Antibody substitutions against a Streptomyces DUF5133 protein

The target is a DUF5133 domain-containing protein from Streptomyces, possibly one domain of it. Its site is largely helical, with a run of arginines beside a small nonpolar patch.

Target sequence: MLLPAKSEVRRLLRRYRVCERATVAAPADLASRAAFEDSGYTLCVLMGERNPREAAAAARRYLCTDLVTYLRERNGRTRAAAVARRSRRSAPTTQDFRAG

Starting antibody Fv: VH: EVQLQQSGVELVRAGSSVKMSCKASGYTFTRNLMNWVKQRPGQGLEWIGYNFPGSGSATYNEKFKGKTTLTVDKSSNTAYMQLRSLTSEDSAVYFCARELFTKRDFYIDYWGQGTTLTVSS VL: DIQMTQIPSSLSASLGDRVSISCRASQDIDKFLNWYQQKPDGTIKLLIYFASNLQSGVPSRFSGSGSGTDYSLTISNLEQEDIATYFCQQDVVDFTTFGGGTKLEIK

This is the structural model for those sequences.
């Protein structure tokens, strides 16, 4: 498993946030929207997430935690998501992974 | 060669407003950020905010949000900073500074010469 | 906000000396640290970006180093034209902050 350098994650997350703010300020500006979509895609590829909002959240967690803690939390999210999908196809359980 | 040409010295009365300019040349104005920085006499540098000239959007240091308005004119490659409700605390040199904004690199690399603002009572 | 502490606030040295200026961040800035020179006439230019990369056109007697929270600028073989105030800056986040500056004089 390859983890990105924190400096690379910081650069891409910042580009994503700058482009997001530019797009919110001028939604009809096609150049800003294209830059925002490109930065979101790149962040998704870097973080291994399906959509830009989840990729940005993963990036923030990665930057704020040590490697062991980050991997542990990511594995917990993946396991909880798999349990939730299984629960929807079979008899429901009342034991969810989330309290809030 | 990147050049940032700032407007000239400003002497203004307290309570008024001032608008200073920064004309950019030698690079693609809409693809890089334009920062503004304050330096009071004998003091360090304080970041005010930046524009993203492509969209015209601005991001501010919270300290300056009620004091400043950052705008751009894409047709003339010019950034503007307006300061309102001027006091003696606004007397300073104000710099515009280009921030390189590529997929890989973000850093301020070129500075204007500065605009000196003096606010008189 | 990320505070940048720069040491010393002023420095007096002789031509030909090697001098170092320290910059400390209040938290890890992951080498997102730039150095600027402000000449006595007030003009400012970039010397070093990303802790250690020399900007084009800057003499090789300037060098930067550091990681985490602790960074330094070194000027070897000090020349008269190096009389200036030097600033560090973190740009790890949008809310960029500068060190208080180091005024360098030649005795």
């Amino acid at each position: 498993m390859l983890l990105p350098a924190k400096s690379e994650v910081r650069r891409l997350l910042r580009r994503y946030r700058v482009c997001e703010r530019a797009t919110v300020a001028a939604p009809a500006d096609l150049a800003s929207r294209a830059a925002f979509e490109d930065s979101g895609y790149t962040l998704c590829v870097l973080m291994g997430e399906r959509n830009p909002r989840e990729a940005a959240a993963a990036a923030r967690r990665y930057l704020c935690t040590d490697l062991v803690t980050y991997l542990r939390e990511r594995n917990g999210r993946t396991r909880a998501a798999a349990v939730a999908r299984r629960s929807r196809r079979s008899a429901p359980t009342t034991q969810d992974f989330r309290a809030g | 060669e990147v050049q940032l040409q700032q407007s000239g010295v400003e002497l203004v009365r307290a309570g008024s407003s001032v608008k200073m300019s920064c004309k950019a040349s030698g690079y693609t104005f809409t693809r890089n950020l334009m920062n503004w920085v304050k330096q009071r006499p004998g003091q360090g540098l304080e970041w005010i905010g930046y524009n993203f000239p492509g969209s015209g959007s601005a991001t501010y240091n919270e300290k300056f949000k009620g004091k400043t308005t950052l705008t751009v004119d894409k047709s003339s490659n010019t950034a503007y900073m307006q300061l309102r409700s001027l006091t003696s605390e606004d007397s300073a040199v104000y710099f515009c500074a280009r921030e390189l904004f590529t997929k890989r690199d973000f850093y301020i690399d070129y500075w204007g010469q500065g605009t000196t603002l003096t606010v008189s009572s | 906000d990320i505070q940048m502490t720069q040491i010393p606030s002023s420095l007096s040295a002789s031509l030909g000396d090697r001098v170092s200026i320290s910059c400390r961040a209040s938290q890890d800035i992951d080498k997102f640290l730039n150095w600027y020179q402000q000449k006595p006439d007030g003009t400012i230019k970039l010397l070093i970006y990303f802790a250690s990369n020399l900007q084009s056109g800057v003499p090789s007697r300037f060098s930067g180093s550091g990681s985490g929270t602790d960074y330094s600028l070194t000027i070897s073989n000090l020349e008269q034209e190096d009389i200036a105030t030097y600033f560090c800056q973190q740009d790890v986040v949008d809310f960029t902050t500068f060190g208080g500056g180091t005024k360098l004089e030649i005795k």

The structures and binding effects here are all computed, and none is measured. Numbering runs sequentially along each chain. Antibody residues are marked heavy or light, and all others are the target's. Each variant is compared with the template, the best design so far.

At the start, heavy F52 and F101 cover the patch formed by target V18, C19 and A22. Heavy E99 pairs with target R14, light D30 with R10, and light D94 with R14 and R21.

We begin with heavy F52I/S57W and light D30S/F32N. Heavy F52 rests on target A22, heavy S57 grazes that area, and light D30 and F32 meet S7 and R10, the ring also reaching R11. With these substitutions, binding is expected to decrease. The antibody shifts, heavy W57 lies against target R21, V24 and A25, and light S30 offers R10 a hydrogen bond in place of a salt bridge. Light N32 keeps only R10. The light-chain losses may outweigh the new packing.

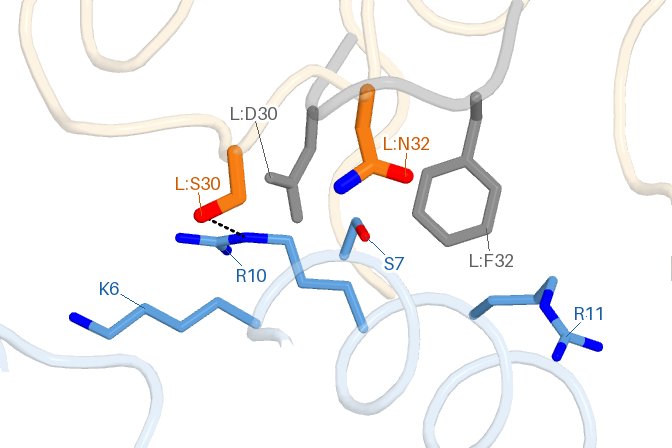
Light D30S/F32N near target K6, S7, R10 and R11, with old side chains gray, new ones orange and target residues blue. Throughout, dashed lines are the polar contacts of just the one model drawn; the text follows the consensus of the predictions, so the two can differ.

Next is heavy G54I/T102S. Heavy G54 skims target D29 and S32, and heavy T102 skims R15. This variant is predicted to bind better and becomes the template. Heavy I54 settles against target A31 and S32, heavy S55 gains a hydrogen bond to the A22 backbone, and heavy S102 remains peripheral. Isoleucine plausibly fills space that glycine leaves empty, though neither substitution is tested alone.

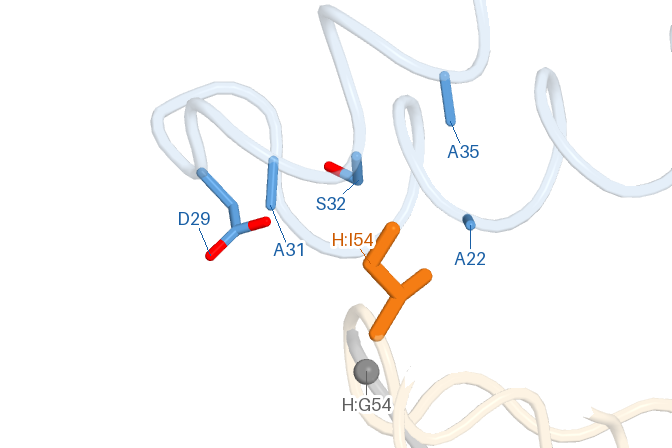
Heavy G54I with target A22, D29, A31, S32 and A35.

Light V92Y replaces a CDR-L3 valine that leans on target R10. Swapping it in yields a stronger predicted binder, and it is carried forward. Light Y92 retains that packing, hydrogen-bonds to R10 through its own backbone, and reaches target L63 with both packing and a hydrogen bond to its backbone. Tyrosine's length and polar tip probably let it span a gap that valine cannot.

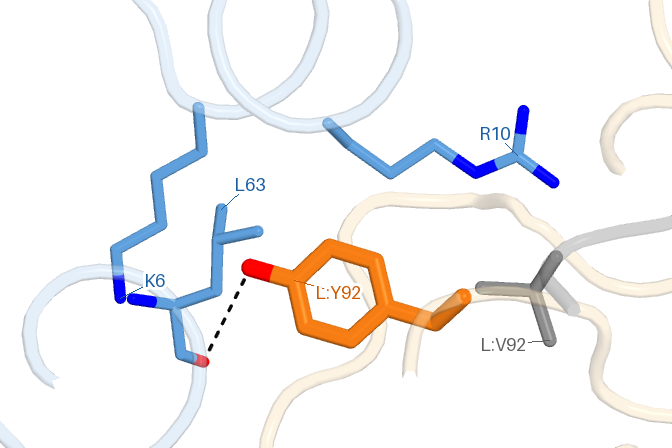
Light V92Y with target K6, R10 and L63.

Light Y92R exchanges this tyrosine, which spans target R10 and L63, for arginine. The predicted direction of binding is downward. Light R92 still meets R10 but loses L63 and brings positive charges close together. Lost packing and repulsion may both contribute.

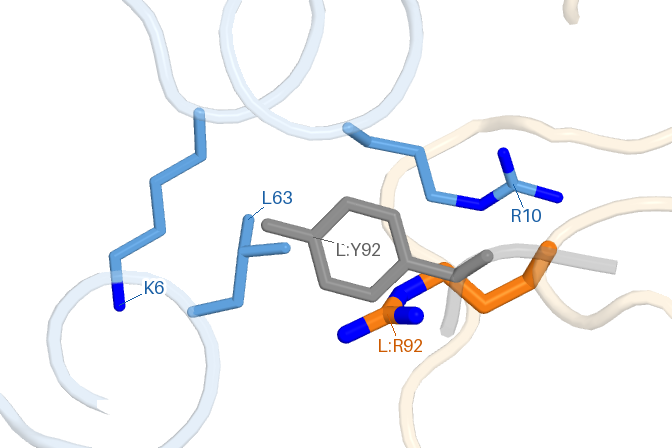
Light Y92R with target K6, R10 and L63.

Light D94E lengthens an acid that, in the current template, pairs with target R17 and R60. The antibody is expected to bind about as well as before, so the template stays. Light E94 pairs with target R21 instead. With so many arginines nearby, either acid can apparently find a partner.

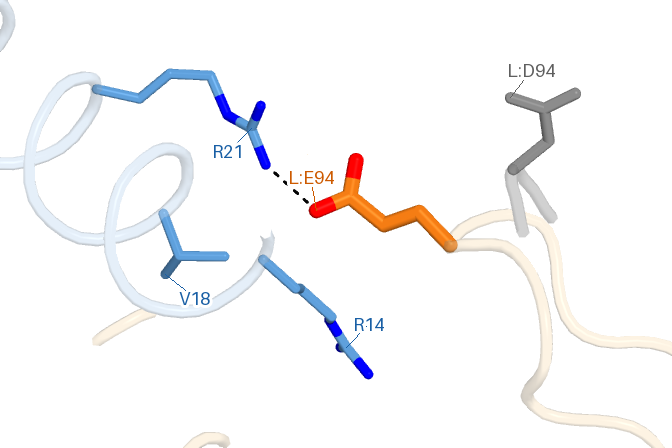
Light D94E with target R14, V18 and R21.

Heavy Y50R/F101Y comes together with light D30N/F32W. Heavy Y50 brushes target R14 and V18, and heavy F101 covers R15, V18 and C19. Light D30 hydrogen-bonds to the target S7 backbone, and light F32 lies on S7 and R10. The combination greatly hinders predicted binding. The antibody cannot be placed reliably, so no new contacts explain the result. Added positive charge facing an arginine-rich site is one suspect.

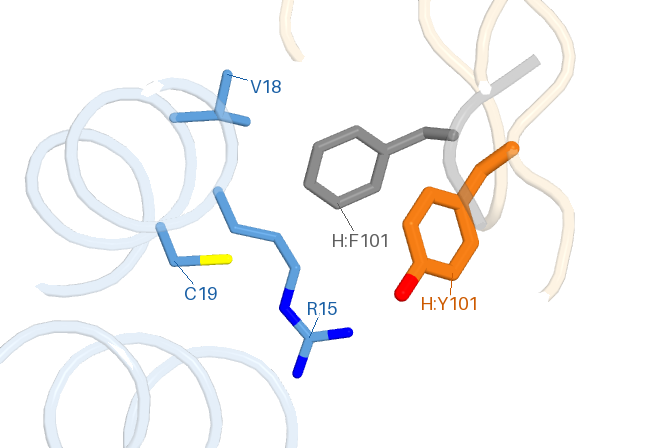
Heavy F101Y with target R15, V18 and C19.

Now take heavy F101L/F106Y with light Y92R/D94E. Heavy F101 sits on the nonpolar patch, and heavy F106 lies along target R10, R11, R14 and R15. Light Y92 holds target R10 and L63, and light D94 holds R17 and R60. Binding is expected to fall steeply, and no dependable complex emerges. Light Y92R is already unfavorable alone, and altering the CDR-H3 rings may add to the cost.

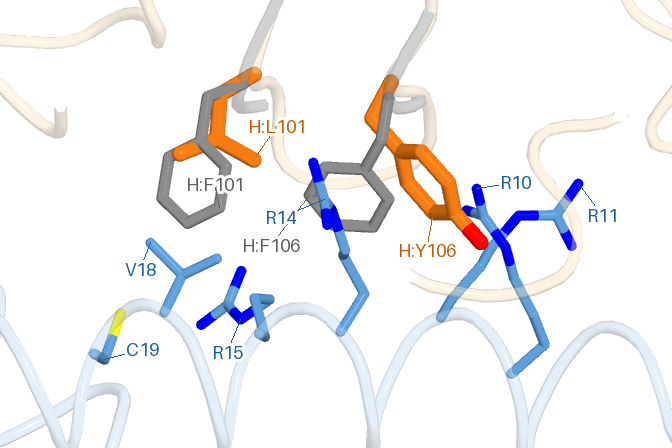
Heavy F101L/F106Y with target R10, R11, R14, R15, V18 and C19.

Heavy R104Y changes a CDR-H3 residue whose backbone hydrogen-bonds to target R11. The modelled interface binds worse. That bond survives, while heavy L33 loses target V18 and heavy F106 loses R10. The local contact does not explain the decline, but it shows that removing positive charge is not automatically favored.

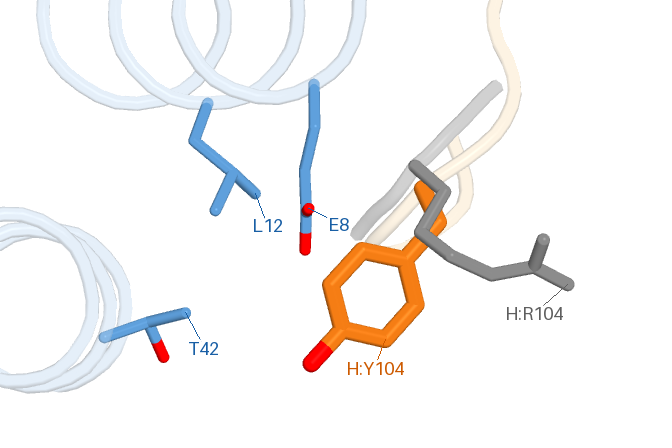
Heavy R104Y with target E8, L12 and T42.

Another variant joins heavy L33I/S55V/T59V to light F32K. Heavy L33 touches target V18, heavy S55 touches A22, heavy T59 hydrogen-bonds to R21, and light F32 covers S7 and R10. Swapping these in leaves a far weaker predicted binder, whose position is too uncertain to read contacts from. Valine lacks threonine's hydroxyl and lysine could repel target R10, but the blame cannot be assigned.

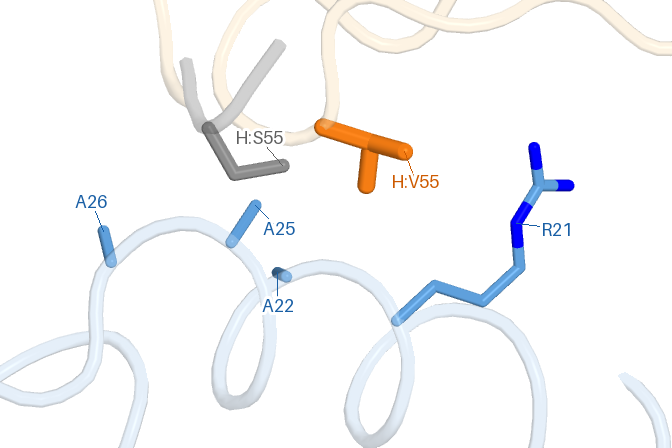
Heavy S55V with target R21, A22, A25 and A26.

Heavy R104Y returns with light V93D. Heavy R104 has its backbone bond to target R11, and light V93 nestles against L63 and C64. Predicted binding moves downward. Heavy Y104 keeps the bond, while light D93 finds no lasting partner. An acid probably suits that nonpolar spot poorly, although heavy R104Y is unfavorable even without it.

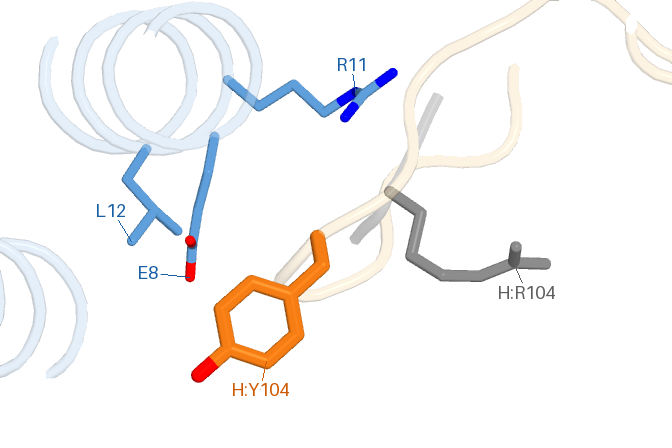
Heavy R104Y with target E8, R11 and L12.

Heavy S55A is paired with light D91N. Heavy S55 contacts target A22, and light D91 holds R10 by a salt bridge and a backbone hydrogen bond. The antibody ends up with far worse predicted binding. Heavy A55 still touches A22 and light N91 keeps the backbone bond, but the salt bridge disappears and light Y92 releases target L63. The lost charge is the likelier cause, though it is not isolated.

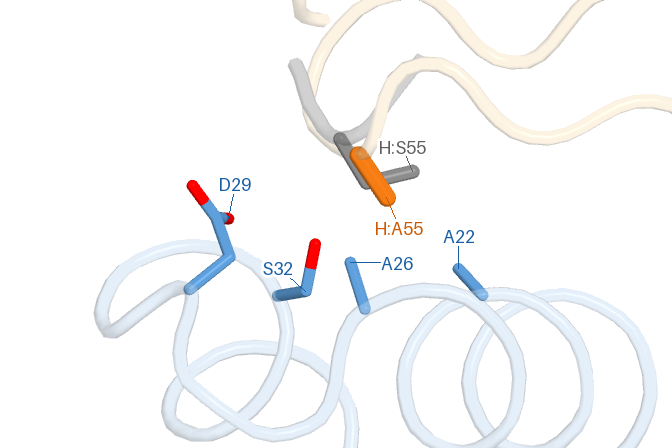
Heavy S55A with target A22, A26, D29 and S32.

Light F50L/Y92H alters a ring that grazes target R11 and the tyrosine spanning R10 and L63. The pair severely hinders computed binding, leaving no trustworthy arrangement to inspect. Histidine may be too short to do tyrosine's job, but light F50L could also matter.

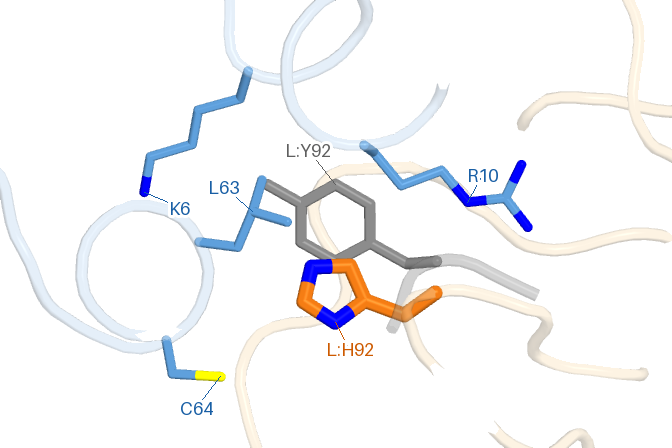
Light Y92H with target K6, R10, L63 and C64.

Consider heavy F106T with light Q27F/F50Y/D94G. Heavy F106 lines the target's arginine run and light D94 pairs with R17 and R60. Light Q27 only skims target L63 and C64, as light F50 does R11. Binding is expected to decrease sharply, and the complex is too uncertain to show why. Threonine offers less packing surface and glycine has no charge, both plausible costs.

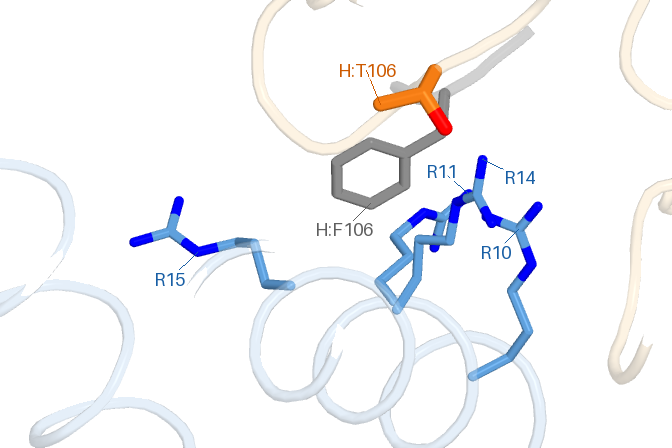
Heavy F106T with target R10, R11, R14 and R15.

Light D94Q puts a neutral amide in place of the acid paired with target R17 and R60. This interface is predicted to bind far worse. Light Q94 makes no persistent target contact. Since the similarly sized glutamate is tolerated, negative charge appears to be what matters here.

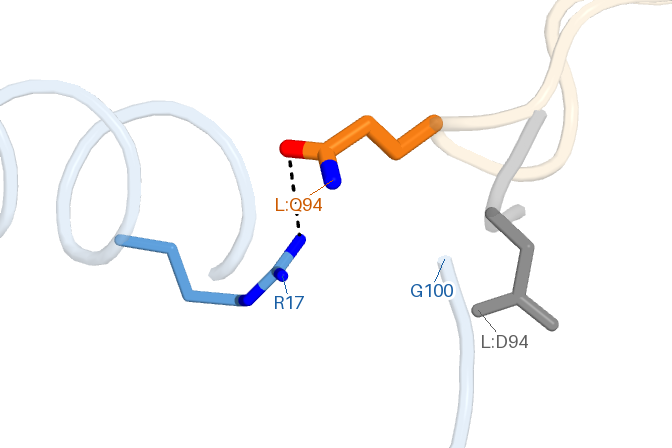
Light D94Q with target R17 and G100.

Heavy R104Y/F106L is combined with light F32P/V93D. Heavy R104 bonds to target R11, and heavy F106 lies along R10, R11, R14 and R15. Light F32 covers target S7 and R10, and light V93 meets L63 and C64. Swapping these in gives a stronger predicted binder, which becomes the template. The antibody shifts: heavy L106 keeps target R11, R14 and R15, heavy F52 gains C19, and heavy I54 regains A31 and S32. Heavy Y104 and light P32 and D93 make little or no contact, and light D91 releases target R10. Because heavy R104Y with light V93D is unfavorable by itself, heavy F106L, light F32P or both make the difference, perhaps by letting CDR-H2 seat more closely.

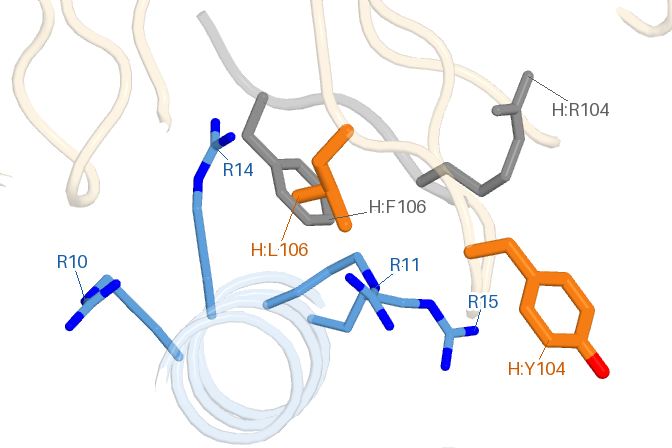
Heavy R104Y/F106L with target R10, R11, R14 and R15.

This is the best design overall, predicted to bind far better than the start, with a confidently modelled interface. It carries heavy G54I/T102S/R104Y/F106L and light F32P/V92Y/V93D.

Final sequence: VH: EVQLQQSGVELVRAGSSVKMSCKASGYTFTRNLMNWVKQRPGQGLEWIGYNFPISGSATYNEKFKGKTTLTVDKSSNTAYMQLRSLTSEDSAVYFCARELFSKYDLYIDYWGQGTTLTVSS VL: DIQMTQIPSSLSASLGDRVSISCRASQDIDKPLNWYQQKPDGTIKLLIYFASNLQSGVPSRFSGSGSGTDYSLTISNLEQEDIATYFCQQDYDDFTTFGGGTKLEIK

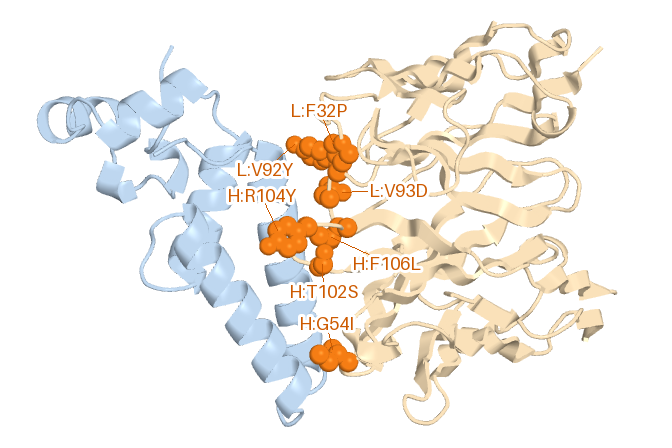
The whole final complex, with the target pale blue, the antibody pale orange and side chains that differ from the start as orange spheres.

For this target, the predictions favor nonpolar packing flanked by well-placed acids. Aromatic heavy Y50, F52 and F101 cover the patch at target V18, C19 and A22, and heavy I54 extends the cover to A31 and S32. Hydrophobic heavy L106 lies along target R11, R14 and R15, while tyrosine, the preferred residue tried at light 92, rests on R10. Hydroxyl-bearing heavy Y50, S55 and T59 supply hydrogen bonds around target R21 and A22. Heavy E99 and an acid at light 94 pair with the target's arginines, and heavy K74 pairs with target D29.

The predictions argue against neutralizing acids engaged in salt bridges, especially light D94, and against placing positive charge beside target R10. They also favor judging substitutions in context, since those that cost predicted binding in one pose can belong to a better design in another.